User: The target is a TolC family protein from Gammaproteobacteria: AYSSPAQDLNKRTRTTYAQLQTIRQNKDALANAIEAASIAFVYTRKEFDVGTKTTFDLLNTEQKLLDAQTQKTVNDQDEVVFVYQLLDQMGRLNNLVPMQTAQQVNNE

The starting design is an 81-residue minibinder: MSVLDVIAFIMGLTAEEKEILETSEAGREAIGEIIDAINEDMDELRNNPDLTDEERQKLKAKLQKKVKKIVKKAKKKAKKE

Predicted complex (target, then binder):
């Protein structure tokens, strides 16, 4: 039961690890995207207040800010999901047991 | 890829912290404590399926803080070995 299923679990674990790496690498880029969109919104609002930008211009920059904020929120939610998925996969591989586990007393 | 590699990555451990866990008696004991903390955290998630995304994020942050404290304690003990 373990010759092929253990190989499949190991591959899924490495895939999950790589996915989490990407999610964490995206954190800085997403923070920068939010900052840039926020600055654009602030300047467009000032120009709208003095009549040099339209309502359409303001709504467009607001939508771009909301989109960036949504991407950050989704990325943060995904990080938590993949962290716990990876921990579960590692527990199934039984790799936590050979290194002086908390369950050593309960399993013997 | 080892269990310790994954733990270090997830919990943001430095290379020094990881080495202490790999090479000292205090470090090996600490790994058991870390695994206990992870299992307790995962049990809480399983027993509370209605947690919000914010609550899950706080639980993850709390686990990370606990693991860092365990590693810090192990570093101090390892210097006495």
């Amino acid at each position: 039961a373990y010759s092929s299923p253990a190989q499949d679990l190991n591959k899924r674990t490495r895939t999950t690890y790589a996915q989490l790496q990407t999610i964490r690498q995206n954190k800085d880029a997403l923070a920068n995207a939010i900052e840039a969109a926020s600055i654009a919104f602030v300047y467009t609002r000032k120009e709208f207040d003095v009549g040099t930008k339209t309502t359409f211009d303001l709504l467009n920059t607001e939508q771009k800010l909301l989109d960036a904020q949504t991407q950050k929120t989704v990325n943060d939610q995904d990080e938590v999901v993949f962290v716990y998925q990876l921990l579960d996969q590692m527990g199934r591989l039984n790799n936590l047991v050979p290194m002086q586990t908390a369950q050593q007393v309960n399993n013997e | 890829m080892s269990v310790l590699d994954v733990i270090a990555f997830i919990m943001g451990l430095t290379a020094e912290e990881k080495e202490i866990l790999e090479t000292s008696e205090a470090g090996r004991e600490a790994i058991g404590e870390i695994i206990d903390a992870i299992n307790e955290d995962m049990d809480e998630l399983r027993n509370n399926p209605d947690l919000t995304d914010e609550e899950r994020q706080k639980l993850k942050a709390k686990l990370q803080k606990k693991v860092k404290k365990i590693v810090k304690k192990a570093k101090k003990k390892a210097k006495k070995e």

How does it sit?

Expert: All structures and outcomes here are predictions, with no measurements behind them. The binder's first helix lays Val3, Val6 and Ile10 along a hydrophobic stretch of the target formed by Val83, Leu86, Leu87, Met90 and Leu96, while binder Phe9 reaches target Tyr17, Leu20, Gln21 and Arg24. From helix 3, Asp41, Met42 and Leu45 gather around target Tyr84, joined by Lys60 from helix 4.

User: What does S2V do?

Expert: It gives a poorer predicted binder. Ser2, in the binder's opening loop, only grazes target Met90, and the valine variant cannot be placed reliably. So slight a contact does not explain the loss.

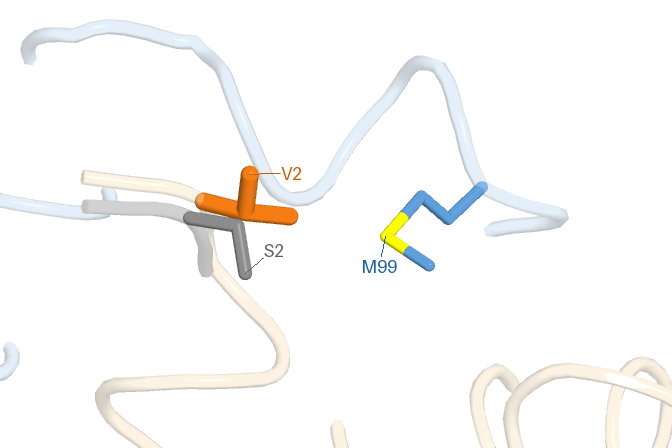
S2V overlaid on the earlier pose near target Met99, with the old side chain gray, the new one orange and the target's residues blue. In every panel, a dashed line is a polar contact in that particular model; the text counts only contacts that most of the models share.

User: And F9A/M42Q?

Expert: This variant is predicted to bind far more weakly, and its position on the target is uncertain. Alanine removes the ring lying against target Tyr17 and Leu20, while glutamine puts a polar amide where methionine meets target Tyr84, Leu87 and Asp88. Both probably sacrifice hydrophobic contact, but their effects cannot be separated.

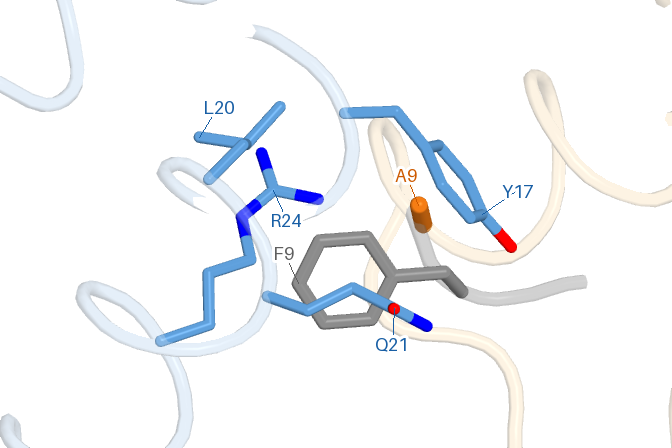
F9A with target Tyr17, Leu20, Gln21 and Arg24.

User: How does I10V fare?

Expert: The modelled interface improves, making this the best design so far. Valine, one carbon smaller, keeps the contacts with target Val83, Leu86 and Leu87 and the backbone hydrogen bond to target Arg24. Binder Lys60 gains a backbone hydrogen bond to target Tyr84, so the smaller side chain may let the binder settle more comfortably.

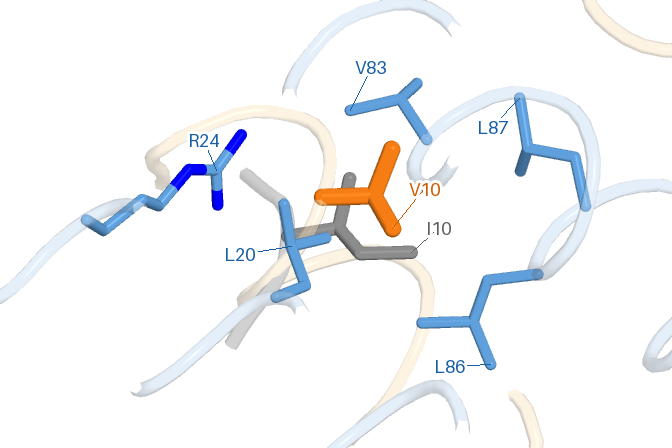
I10V with target Leu20, Arg24, Val83, Leu86 and Leu87.

User: What about L63F?

Expert: It is inferior by the score, so leucine stays. In helix 4, phenylalanine rests against target Leu87, which leucine hardly reaches, but binder Val10 and Met42 both lose that same residue. The ring seems to displace its neighbours.

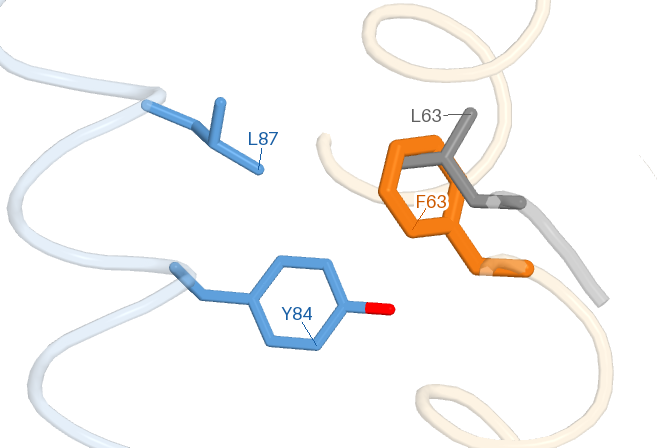
L63F with target Tyr84 and Leu87.

User: What happens with V3Y?

Expert: The variant is predicted to bind more tightly, and V3Y joins I10V in the best design so far. Where valine touches only target Met90, tyrosine also reaches Gly91 and Asn94. Binder Phe9 picks up target Leu86, and binder Leu63 picks up target Tyr84. The wider coverage plausibly accounts for the gain.

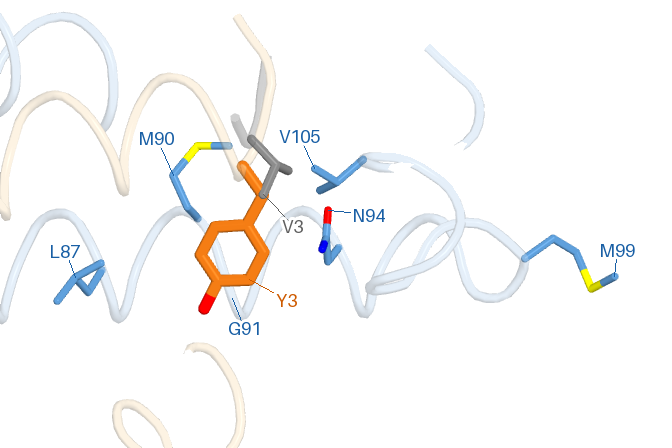
V3Y with target residues including Met90, Gly91 and Asn94.

User: And I31L?

Expert: The prediction is essentially unchanged, and the mutation is not kept. Neither isomer makes lasting contact with the target from this helix 3 position. Binder Phe9 stops leaning on target Arg24, at no evident cost.

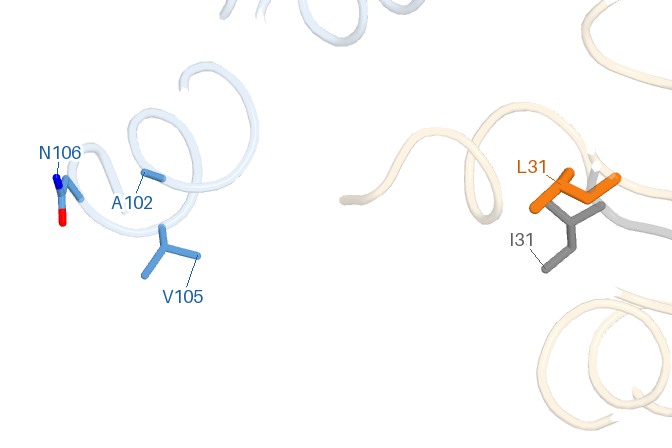
I31L with target Ala102, Val105 and Asn106.

User: What does L45N do?

Expert: The modelled interface deteriorates sharply. Asparagine still touches target Tyr84, but a polar amide is probably a poor substitute for leucine against an aromatic ring. Binder Leu63 also loses that tyrosine, and binder Tyr3 loses target Gly91.

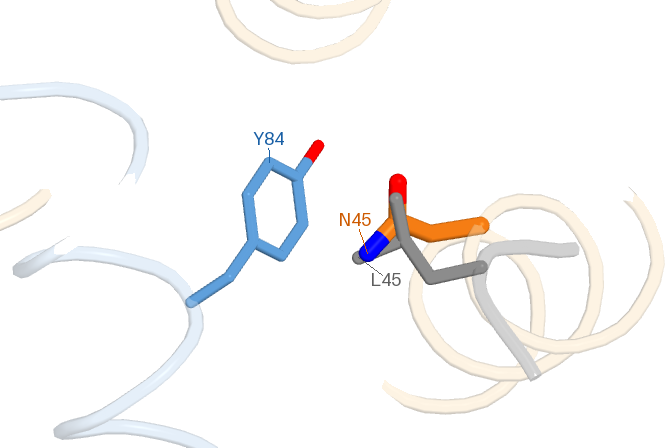
L45N beside target Tyr84.

User: How about D41M?

Expert: This is a much poorer predicted binder. Aspartate both touches target Tyr84 and hydrogen-bonds to it, whereas methionine keeps only the touch. A new salt bridge from binder Arg46 to target Asp88 and a backbone hydrogen bond from binder Arg56 to Tyr84 apparently cannot compensate, and contacts with target Val80, Leu86 and Gly91 are lost too.

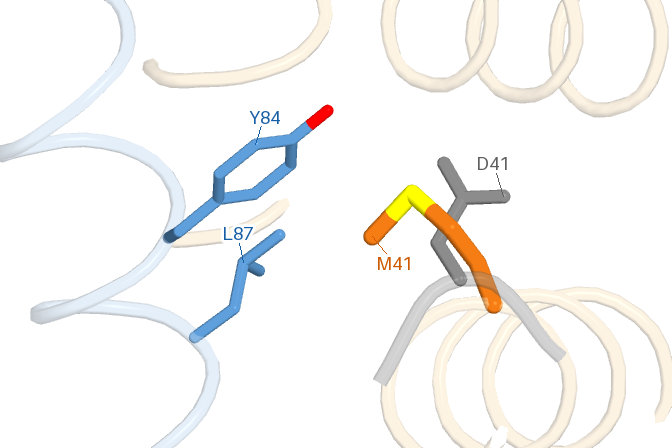
D41M with target Tyr84 and Leu87.

User: And L4I?

Expert: It is about level by the score, so Leu4 stays. Neither side chain engages the target steadily from this spot in helix 1, and the other contacts hold.

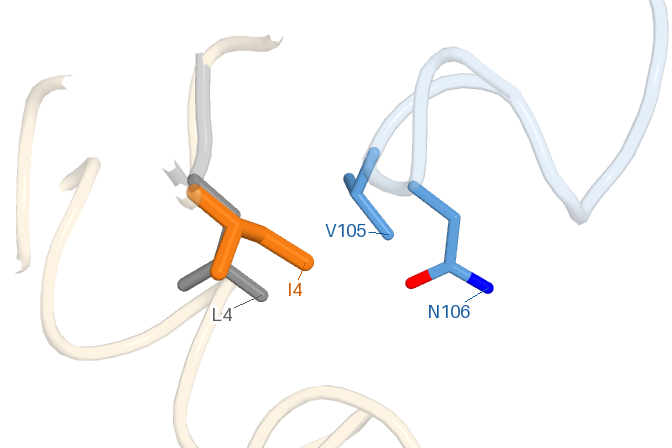
L4I with target Val105 and Asn106.

User: What comes of L63I?

Expert: Predicted binding is far weaker. Leucine rests on target Tyr84, but isoleucine only skims it, and binder Met42 loses target Leu87. Binder Lys60 gains a salt bridge to target Glu79 without rescuing the variant. Since phenylalanine also does worse here, leucine's shape seems to matter beyond its hydrophobicity.

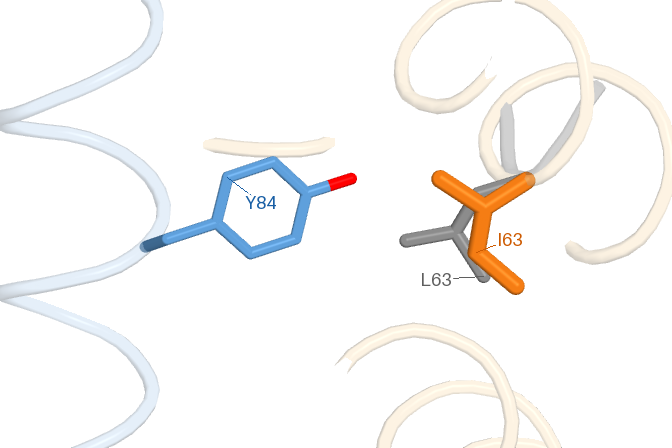
L63I beside target Tyr84, with the old binder overlaid on the new pose.

User: What about L4E/F9M?

Expert: The pair is inferior by the score. Unlike leucine, Glu4 reaches target Thr101 and Ala102, hydrogen-bonding to the latter's backbone. Met9 keeps target Tyr17, Leu20 and Gln21 but gives up Leu86 and Arg24, including the backbone hydrogen bond. Those losses may outweigh the gains, though other contacts also change and neither mutation is tested alone.

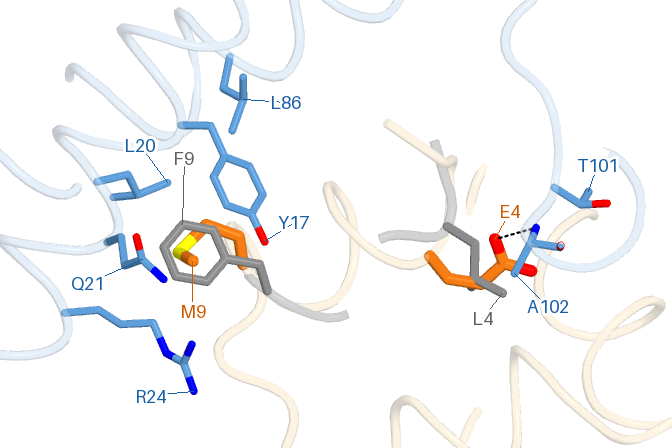
L4E/F9M with target residues including Tyr17, Arg24, Leu86, Thr101 and Ala102.

User: And V10N/K60R?

Expert: The result is a far poorer predicted binder, with no dependable placement. Asparagine brings a polar group to where valine meets target Val83 and Leu87, and arginine retains a positive charge at a position close to target Arg24. Either could be responsible.

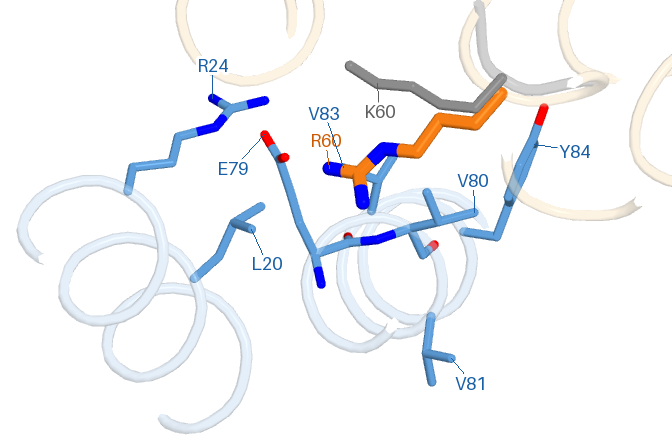
K60R overlaid on the earlier pose, with target residues including Arg24, Glu79, Val83 and Tyr84.

User: How does L4F do?

Expert: The modelled interface deteriorates. Like leucine, phenylalanine finds no stable partner on the target. Binder Tyr3 trades target Gly91 for Met99, and binder Leu63 loses target Tyr84, suggesting an indirect effect of the larger ring.

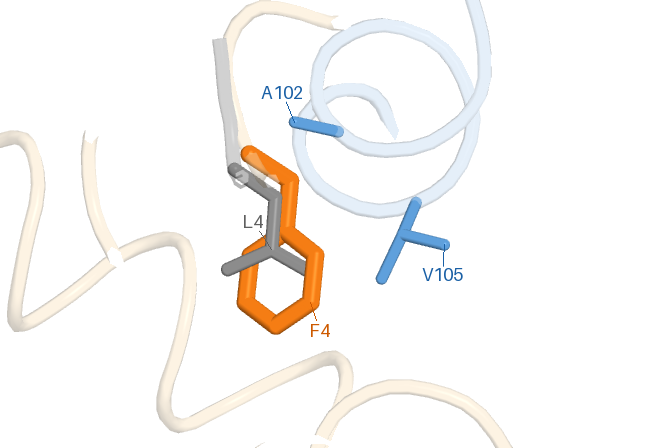
L4F with target Ala102 and Val105.

User: What about D41A/L63F?

Expert: It is greatly inferior by the score, and no trustworthy arrangement emerges. Both original residues touch target Tyr84, and alanine cannot supply aspartate's hydrogen bond. That fits the earlier results at these positions, without showing how much each mutation costs here.

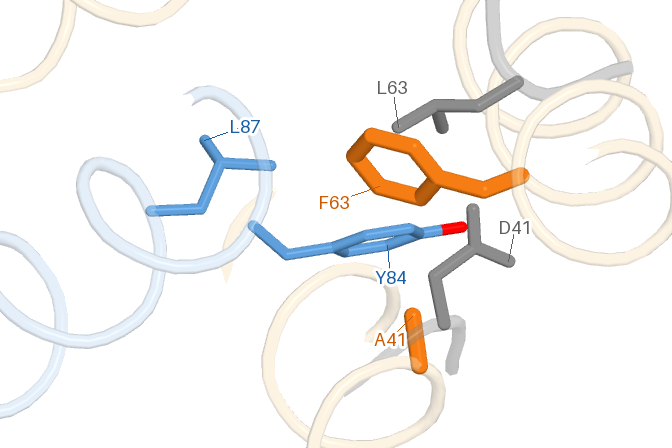
D41A/L63F with target Tyr84 and Leu87.

User: And L4Y?

Expert: It is predicted to bind more weakly. Tyrosine is no more engaged than leucine, while binder Tyr3, Phe9 and Leu63 lose target Gly91, Leu86 and Tyr84, respectively. Again, an aromatic ring here appears to disturb contacts elsewhere.

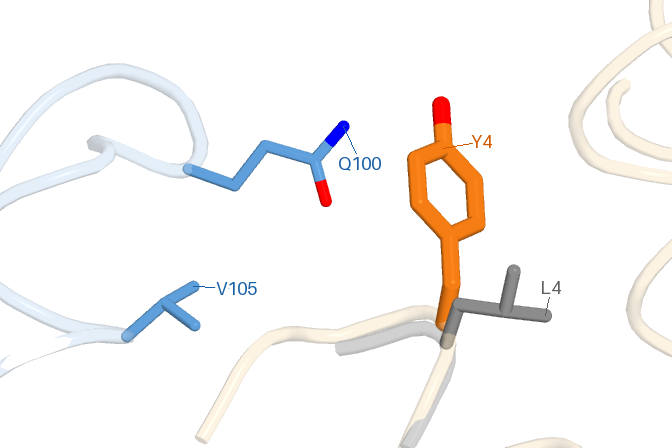
L4Y with target Gln100 and Val105.

User: What does D41G do?

Expert: The modelled interface deteriorates severely. Glycine loses the hydrogen bond to target Tyr84 and nearly all contact with it, and may also loosen helix 3. Binder Lys60 loses its backbone bond to that tyrosine too. As with methionine, a salt bridge from binder Arg46 to target Asp88 appears but is not enough.

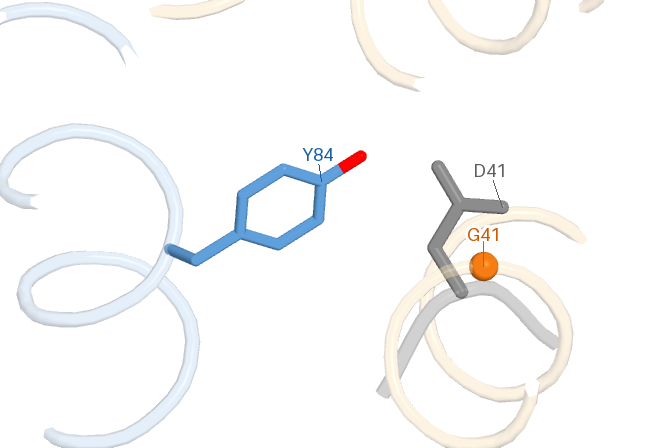
D41G beside target Tyr84.

User: How about Y3K/K60A?

Expert: This is a better predicted binder and becomes the best design so far. Lys3 keeps target Met90, exchanges Gly91 and Asn94 for Leu93 and Leu96, and forms a backbone-to-backbone hydrogen bond with target Asn95. Ala60 gives up target Val80 and Val83 but holds Tyr84, and removing the charge may relieve repulsion from target Arg24.

The binder also repositions, bringing its Leu4, Ile7 and Met11 against target Val97, Met90 and Leu87, respectively, while its Phe9 no longer rests on target Arg24, nor its Leu63 on Tyr84. Neither mutation can be credited alone.

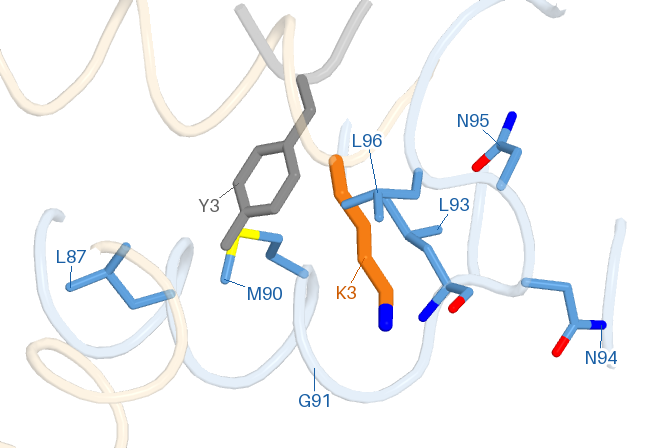
Y3K with target residues including Met90, Leu93, Asn95 and Leu96.

User: What does L45N do on this background?

Expert: It is predicted to bind more weakly, so leucine stays. Asparagine again keeps contact with target Tyr84, but the binder moves: its Lys3 loses target Leu96 and the bond to Asn95, and its Leu4 loses target Val97. A poorer match at the tyrosine may unsettle distant contacts.

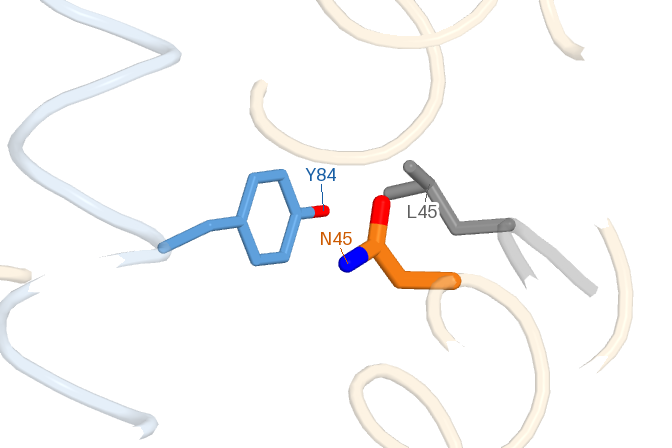
L45N with target Tyr84.

User: Which design is best overall?

Expert: The one carrying V3K/I10V/K60A relative to the start. It is a far better predicted binder, with a confidently modelled interface.

Its sequence is: MSKLDVIAFVMGLTAEEKEILETSEAGREAIGEIIDAINEDMDELRNNPDLTDEERQKLAAKLQKKVKKIVKKAKKKAKKE

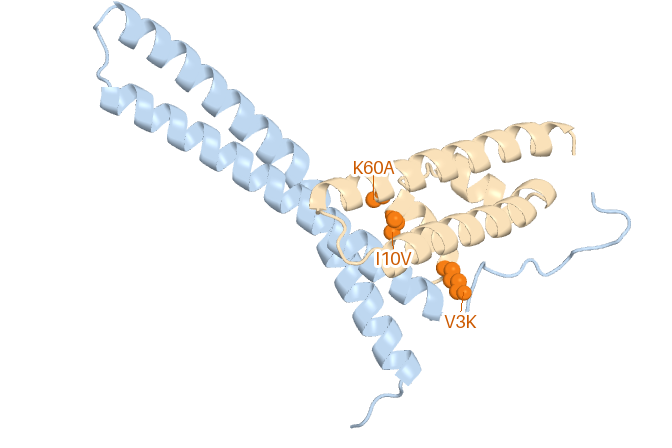
The final complex, with the target pale blue, the binder pale orange and the side chains changed by V3K/I10V/K60A as orange spheres.

User: So what does this target want from a binder?

Expert: The predictions favor a hydrophobic face on helix 1, with binder Val6, Ile7, Val10 and Met11 covering target Val83, Leu86, Leu87 and Met90, and binder Phe9 against target Tyr17 and Leu20. Valine suits position 10 better than isoleucine. Position 3 seems to benefit from a longer side chain, and in the final model the backbones of binder Lys3 and Leu4 pair with the target loop at Asn95 and Leu96.

They also favor surrounding target Tyr84 with a hydrogen-bonding aspartate at binder position 41 and nonpolar Met42 and Leu45, with leucine nearby at 63. A small, neutral residue at 60 does well, at least alongside Lys3.

The models argue against removing Asp41's hydrogen bond, making position 45 polar, reshaping Leu63 or putting an aromatic ring at position 4. Replacing Phe9 or making positions 10 and 42 polar also looks unfavorable, though that evidence comes only from paired mutations.